# Design review: an antibody Fv against ribonuclease VapC

Target, bacterial ribonuclease VapC: MKILDSDHCIAILRGRLDLQMQVGATEDLAVTSVSVAELMHGANRSQRPADNLARLDVLLAALVILPFDEATARRFGVLKAALEKSGSPLHDMDLQIASIALENNAPLVTHNRRHFSRIENLTREDWLAE

Starting Fv: VH: EVQLVESGGGLVQPGGSLRLSCAASGFTFGLYNMNWVRQAPGKGLEWVSWINLFGDNTYYADSVKGRFTISRDNAKNSLSLQMNSLRDEDTAVYYCARQTPPVYGYGMDVWGQGTTVTVSS VL: DIQMTQSPSSVSASVGDRVTITCRASQGIKDWLAWYQQKPGKAPKFLIYAASRLQSGVPSRFSGSGSGTDFTLTISSLQPEDFATYYCLQLYKRPWTFGGGTKVEIK

Modelled complex:
């Protein structure tokens, strides 16, 4: 299982990303509920919200949606405190996404690899890199 | 009932143009990537072109690139193939095919019955 | 482009026979391989996706196997309705490419 960040979800919707070269046909792809919130916000703010929401729903139906639950919230608290102690704070949404990825022991697929590089033990992939 | 129906085939001279249409019904057309596939008489299947669900990203086989244009109208549930500078080797049955599942797809599950294009000199 | 080499080009068989068709890709395609059945004058019918998964409504006598470059379609006990031409298709990298076809004929 691999977890897509919102940038990769948008790239898939626009046909700018060939999933076939990255994963096998039966491998599960996932998205965090935090990224779903970001995608829903973007679609509701767009020029054609009904159209974009319908297309987003098709993508989300093909993905496993991973919640920010009690286990991931506990990990978030540990991670946030450690990063503050080391002087390397991150925005709360990114920490929530990272906490979900760590709890599920799954790679986070994101174009913002340097943004997440502060988080040890987080496996990162970037399918939009040139 | 999920259906694809091609139309617009016919007899045309080399160098001519033809526009194929594919009418979709029984499913939400705008949520699927779509393909054109052709089959010359007595020959195998050849993929021709692909278009994403938004209609803003397209791919073509090298044999048709620059001569054929795939397009879609999601409001009218239609897929089109504009064929210009036609050659004898373009003679085939042309199928439209729906890619499944939505978005990325691991196959083409719904096919039309095809429309015949004959390019004769 | 990824070339799909399908063999044999034809096979003569009797009802009840086990039929095996192979497809070889010129480079690794993981499990992005589909199988299609086509009868004369008809559109292709989707049989198998992801190399080994049966499409809904396909009889269990059909099976697919393989990964990477070498793939096999097997009909365990040939039935009268199975006389057709069979095609493999790779969906790993555009352009999508079909194998040359295998015609299964009555002996």

All structures and binding effects here are computed, so experiments might show something different.

## Step 1

With L to F at position H:53 and D to S at position L:31, the binder is expected to bind far less tightly. (H: and L: mark the binder's sequentially numbered heavy and light chains; target residues have no prefix.) Originally, H:L53 grazes L13 and R55, while L:D31 rests against G24 and A25 and hydrogen-bonds to the A25 backbone. The variant cannot be placed reliably, and neither replacement can be blamed alone. The starting design remains the baseline.

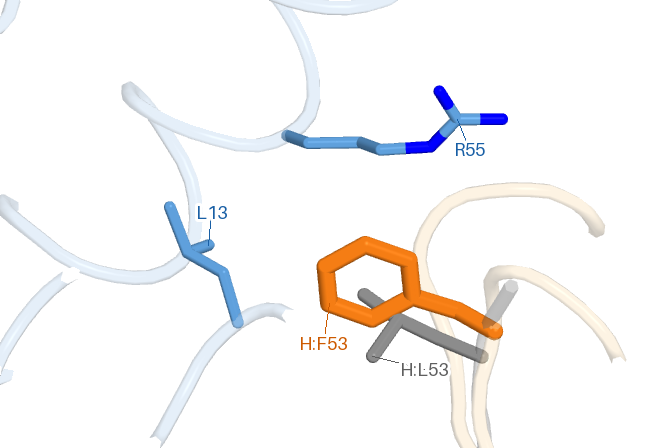
L to F at position H:53, with the old side chain gray, the new one orange and target residues L13 and R55 blue. Each close-up shows one of several predicted models, with close polar atoms joined by dashes; the discussion ignores those that don't recur across predictions.

## Step 2

The binding prediction for D to N at position L:31 with W to Y at position L:32 is a large loss. In CDR-L1, L:W32 lies against Q20, G24 and A25 and hydrogen-bonds to the Q20 and V23 backbones. No dependable pose emerges. Tyrosine may not reproduce the indole's fit, or the missing charge may matter. Both replacements are dropped.

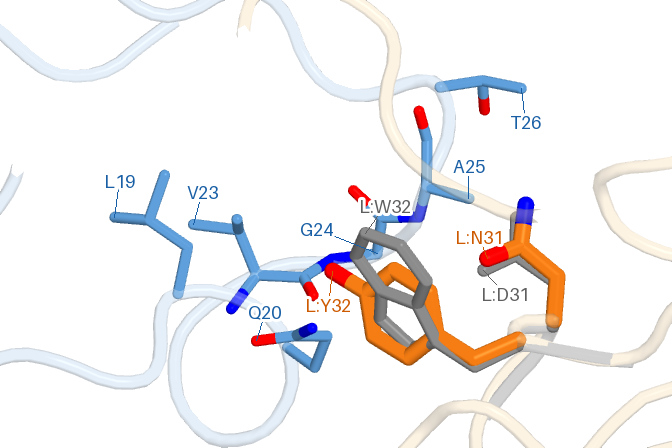
The L:N31 and L:Y32 replacements, overlaid on the earlier pose near Q20 and V23 to T26.

## Step 3

Introducing D to L at position L:31 sharply decreases predicted affinity, so aspartate stays. The variant has no trustworthy pose, but leucine's side chain cannot hydrogen-bond to A25, which plausibly contributes.

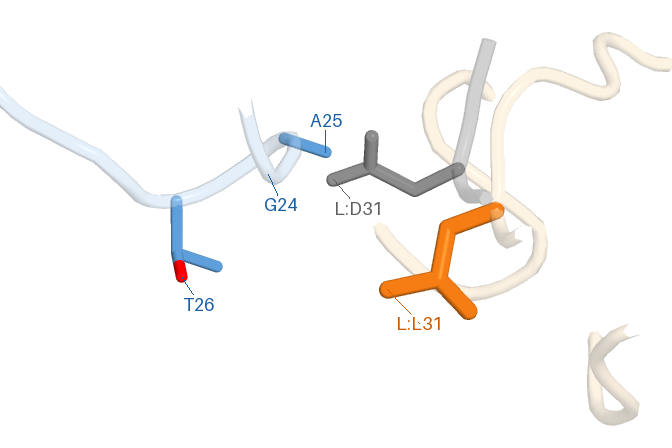
D to L at position L:31, beside G24, A25 and T26.

## Step 4

Together, N to Q at position H:52 and R to N at position L:53 are predicted to leave binding about unchanged. In CDR-H2, a hydrogen bond to the R14 backbone gives way to faint contact with I12, L13 and G15. Either residue at L:53 skims T26, and L:K30 loses its bond to Q22. These bonds appear dispensable here, and the baseline stands.

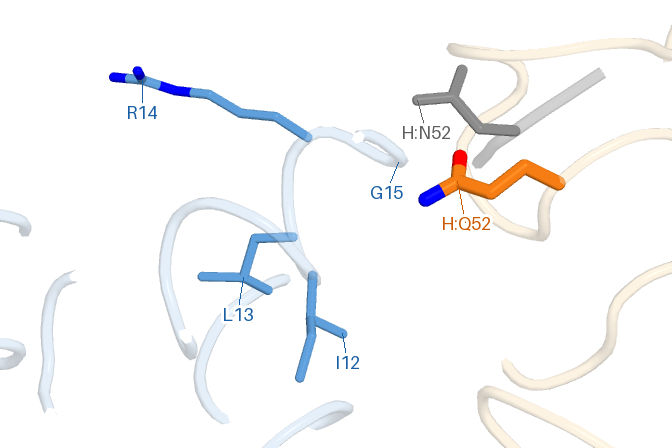
N to Q at position H:52, beside I12 to G15.

## Step 5

This step evaluates N to K at position H:57 with Y to I at position H:106. The modelled binder binds far more weakly than the baseline and is set aside. H:N57 originally hydrogen-bonds to the G15 backbone, and H:Y106 brushes A25. Lysine may sit poorly near the positive R14 and R16, but with paired replacements and no reliable pose, the cause stays open.

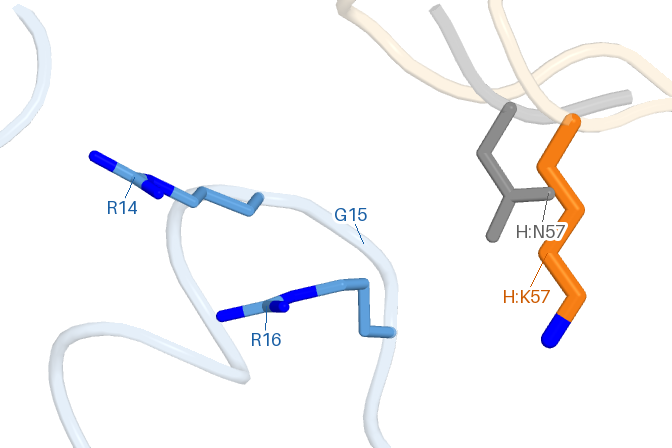
N to K at position H:57, beside R14, G15 and R16.

## Step 6

K to S at position L:30 with Y to E at position L:92 leaves predicted affinity roughly as is. Serine gives up lysine's hydrogen bonds to the M21 and Q22 backbones and just reaches G24, while glutamate keeps tyrosine's packing against Q20 and M21. Elsewhere, H:D56 gains a salt bridge with R14, H:P102 meets A62 and H:Y104 meets I12, perhaps compensating. Neither replacement is kept.

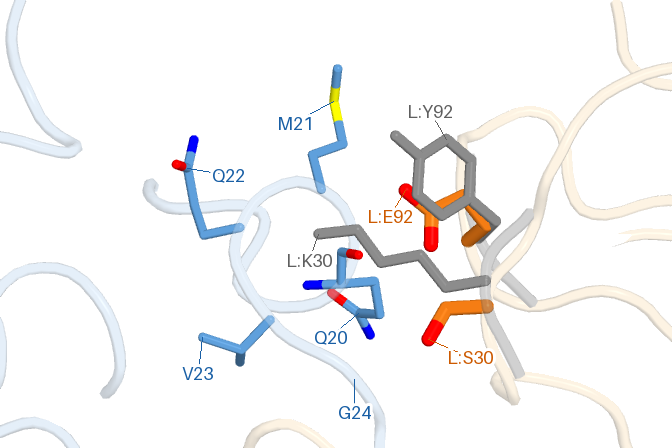
The L:S30 and L:E92 replacements, beside Q20 to G24.

## Step 7

With D to F at position L:31, the binder is expected to bind far less tightly. It finds no convincing pose and is discarded. As with leucine, a hydrophobic side chain seems a poor partner for the polar backbone at G24 and A25.

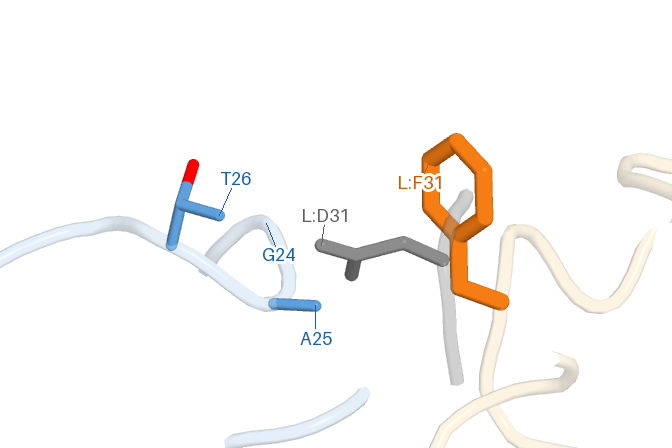
D to F at position L:31, beside G24, A25 and T26.

## Step 8

The computed binding call for R to K at position L:53 is essentially no change. Both positive side chains only graze T26 from CDR-L2, suggesting a peripheral role. Arginine stays.

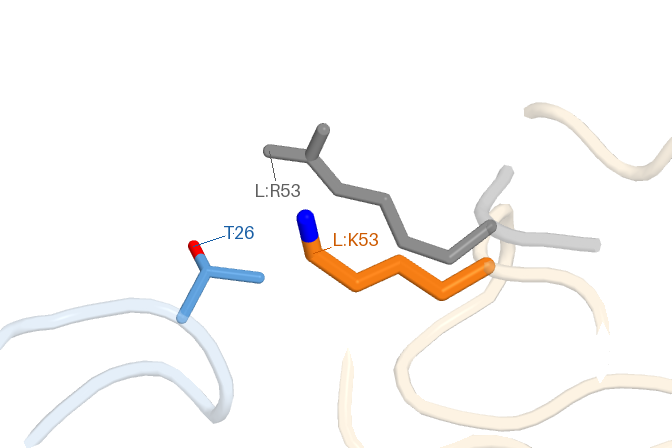
R to K at position L:53, beside T26.

## Step 9

Introducing K to G at position L:30 leaves predicted affinity about the same. Glycine loses the bonds to M21 and Q22 and makes no lasting contact. New hydrogen bonds link H:Y104 to the E27 backbone and the L:L91 backbone to Q20. Lysine again looks optional, though the baseline retains it.

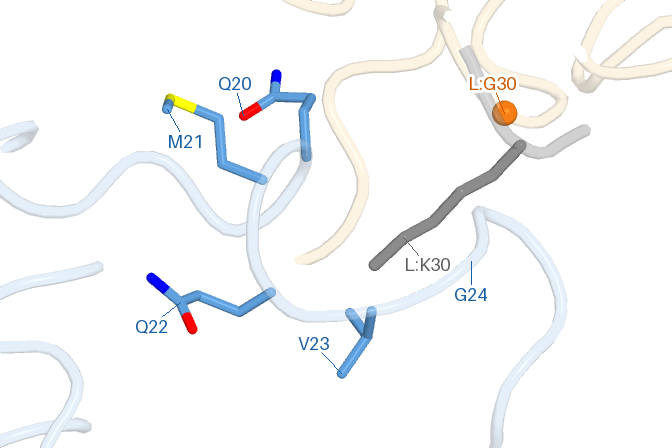
K to G at position L:30, beside Q20 to G24.

## Step 10

Together, L to Y at position H:53 and A to K at position L:50 are predicted to weaken binding greatly. The originals make only glancing contact, H:L53 with L13 and R55, and L:A50 with A25 and T26. Larger residues may crowd the interface, but no reliable pose confirms this, and the pair is dropped. As in step 1, the aromatic at H:53 is not tested alone.

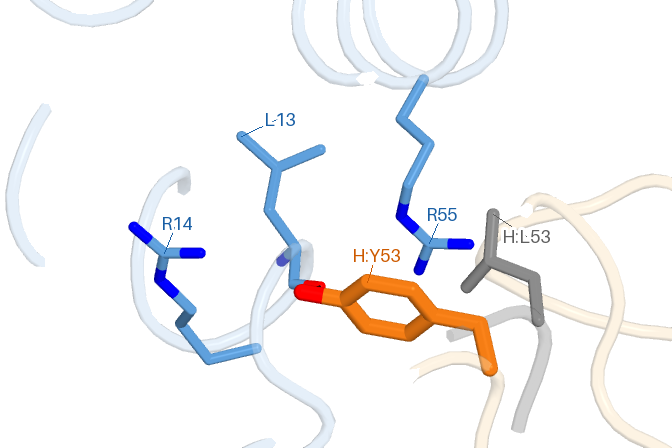
L to Y at position H:53, beside L13, R14 and R55.

## Step 11

This step evaluates D to W at position L:31 with W to N at position L:32. Predicted binding is far weaker than for the baseline, which stays. The variant has no settled placement. Moving the indole one position along probably cannot restore the original pair's packing and hydrogen bonds between Q20 and A25.

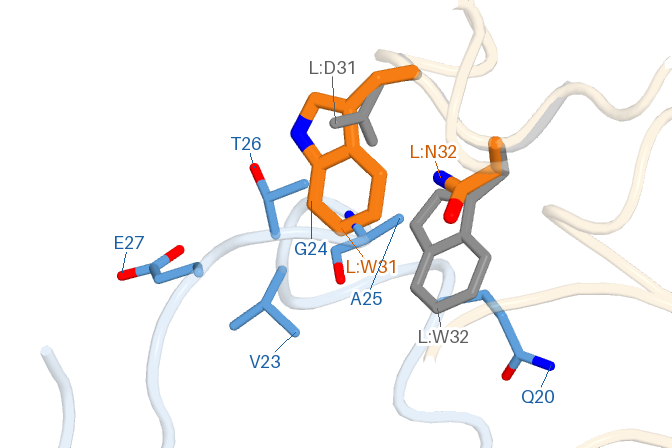
The L:W31 and L:N32 replacements, overlaid on the earlier pose near Q20 and V23 to E27.

## Step 12

Y to F at position H:104 improves predicted affinity and sets a new baseline. In CDR-H3, tyrosine packs against L19. Phenylalanine also reaches L29 and A62, and its backbone hydrogen-bonds to Q20. Removing the hydroxyl likely lets the ring settle among these nonpolar side chains without burying a polar group. The gain comes despite L:K30 losing its bonds to M21 and Q22.

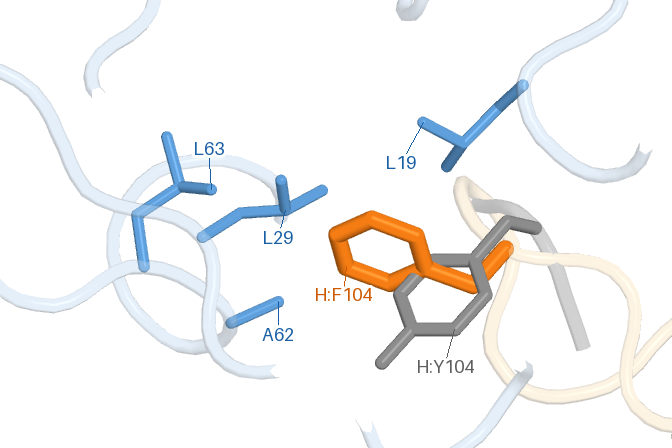
Y to F at position H:104, beside L19, L29, A62 and L63.

## Step 13

With Y to F at position L:92, the binder is expected to bind about as tightly. This CDR-L3 residue lies against Q20 and M21 either way, so its hydroxyl seems neither useful nor costly. Tyrosine stays.

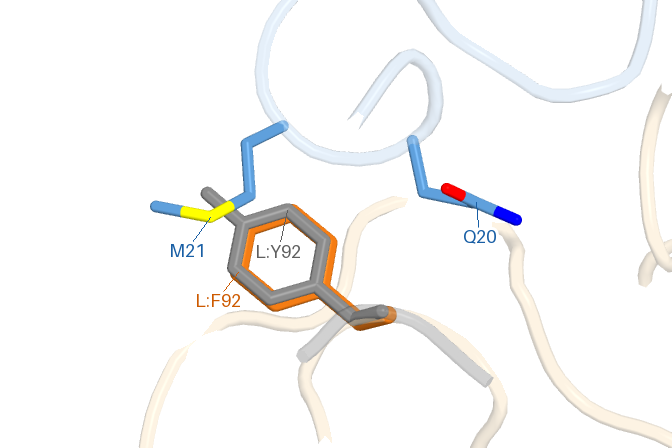
Y to F at position L:92, beside Q20 and M21.

## Step 14

The binding prediction for W to R at position L:32 is a large loss, so tryptophan remains. No credible pose is found. Arginine can donate hydrogen bonds, but presumably cannot replace the broad, rigid ring against Q20, G24 and A25. This step isolates the importance of L:W32.

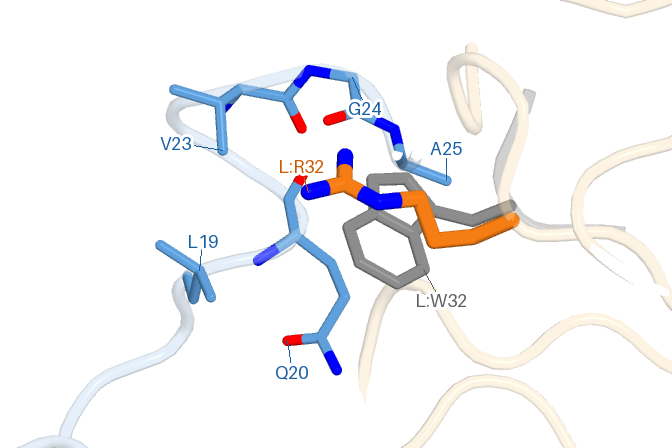
W to R at position L:32, overlaid on the earlier pose near Q20 and V23 to A25.

## Step 15

Introducing L to F at position H:31 leaves predicted affinity essentially unchanged. From CDR-H1, leucine contacts A54, R55 and V58, whereas phenylalanine keeps only V58. The extra bulk brings no evident benefit and is not adopted.

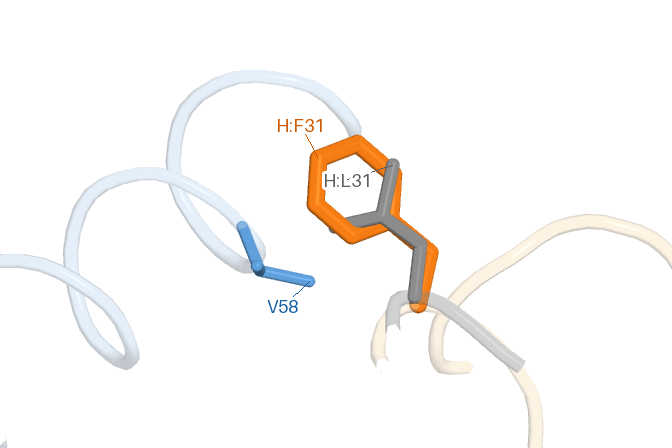
L to F at position H:31 beside V58, with the old binder overlaid on the new pose.

## Step 16

G to N at position H:105 is predicted to strengthen binding and joins the baseline. Both residues merely brush Q20, so direct contact does not explain the gain. H:V103 now packs against L19 and L:K30 regains its bond to M21, while H:F104 loses A62. Replacing flexible glycine may favor a useful CDR-H3 shape.

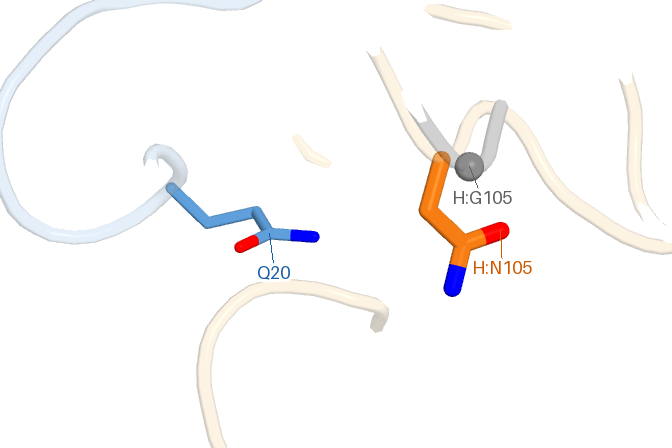
G to N at position H:105, beside Q20.

## Step 17

This step evaluates G to L at position H:30 with K to H at position L:93. The modelled binder binds more strongly than the baseline, and both replacements are kept. Leucine preserves glycine's backbone hydrogen bond to R55 and adds packing against D51 and R55. Histidine rests on M21, as lysine does. Elsewhere, H:W50 gains contact with G15 and the H:L53 backbone bonds to R55, while H:V103 leaves L19. Leucine's added surface is a plausible contributor, but neither replacement is isolated.

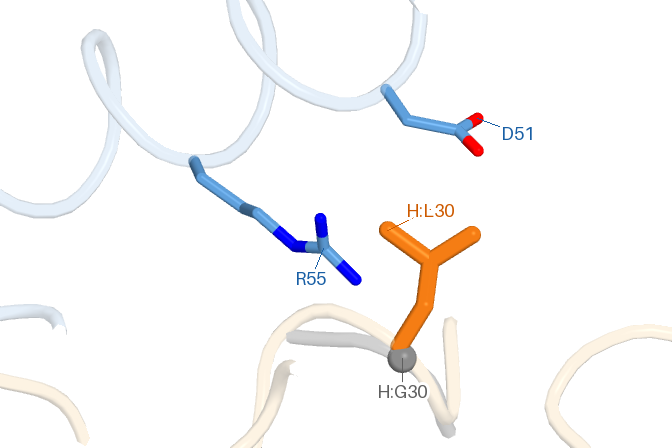
G to L at position H:30, beside D51 and R55.

## The resulting design and what VapC wants

The best design carries H:L30, H:F104, H:N105 and L:H93, has a confidently modelled interface, and is predicted to bind far better than the start: VH: EVQLVESGGGLVQPGGSLRLSCAASGFTFLLYNMNWVRQAPGKGLEWVSWINLFGDNTYYADSVKGRFTISRDNAKNSLSLQMNSLRDEDTAVYYCARQTPPVFNYGMDVWGQGTTVTVSS VL: DIQMTQSPSSVSASVGDRVTITCRASQGIKDWLAWYQQKPGKAPKFLIYAASRLQSGVPSRFSGSGSGTDFTLTISSLQPEDFATYYCLQLYHRPWTFGGGTKVEIK

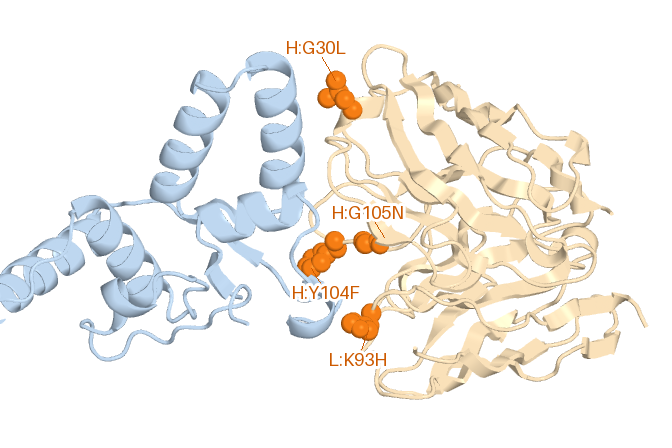
The final complex, with the target pale blue, the binder pale orange and changed side chains as orange spheres.

The predictions favor keeping aspartate at L:31 and tryptophan at L:32, which combine close packing with hydrogen bonds to the target backbone between Q20 and A25. Every variant altering either fares far worse. They also favor nonpolar CDR-H3 side chains on the target's hydrophobic surface: H:F104 against L19 and L29, alongside the untested H:V103 against I12, L59, A62 and L63. Asparagine is preferred to glycine at H:105.

Around R55, the favored design packs H:L30, H:L31, H:L53 and H:F54, although support for H:L30 is shared with L:H93. Polar residues meet R14 and G15, with H:N52 and H:N57 bonding to the backbone. Salt bridges join H:D56 to R14 and L:R94 to D18, neither tested directly.

The predictions argue against hydrophobic residues at L:31 and against losing the L:32 indole. They less clearly disfavor aromatics at H:53, lysine at H:57 or L:50, and isoleucine at H:106, all tried only in pairs. Positions L:30, L:53 and L:92 tolerate the replacements tried but offer no predicted gain.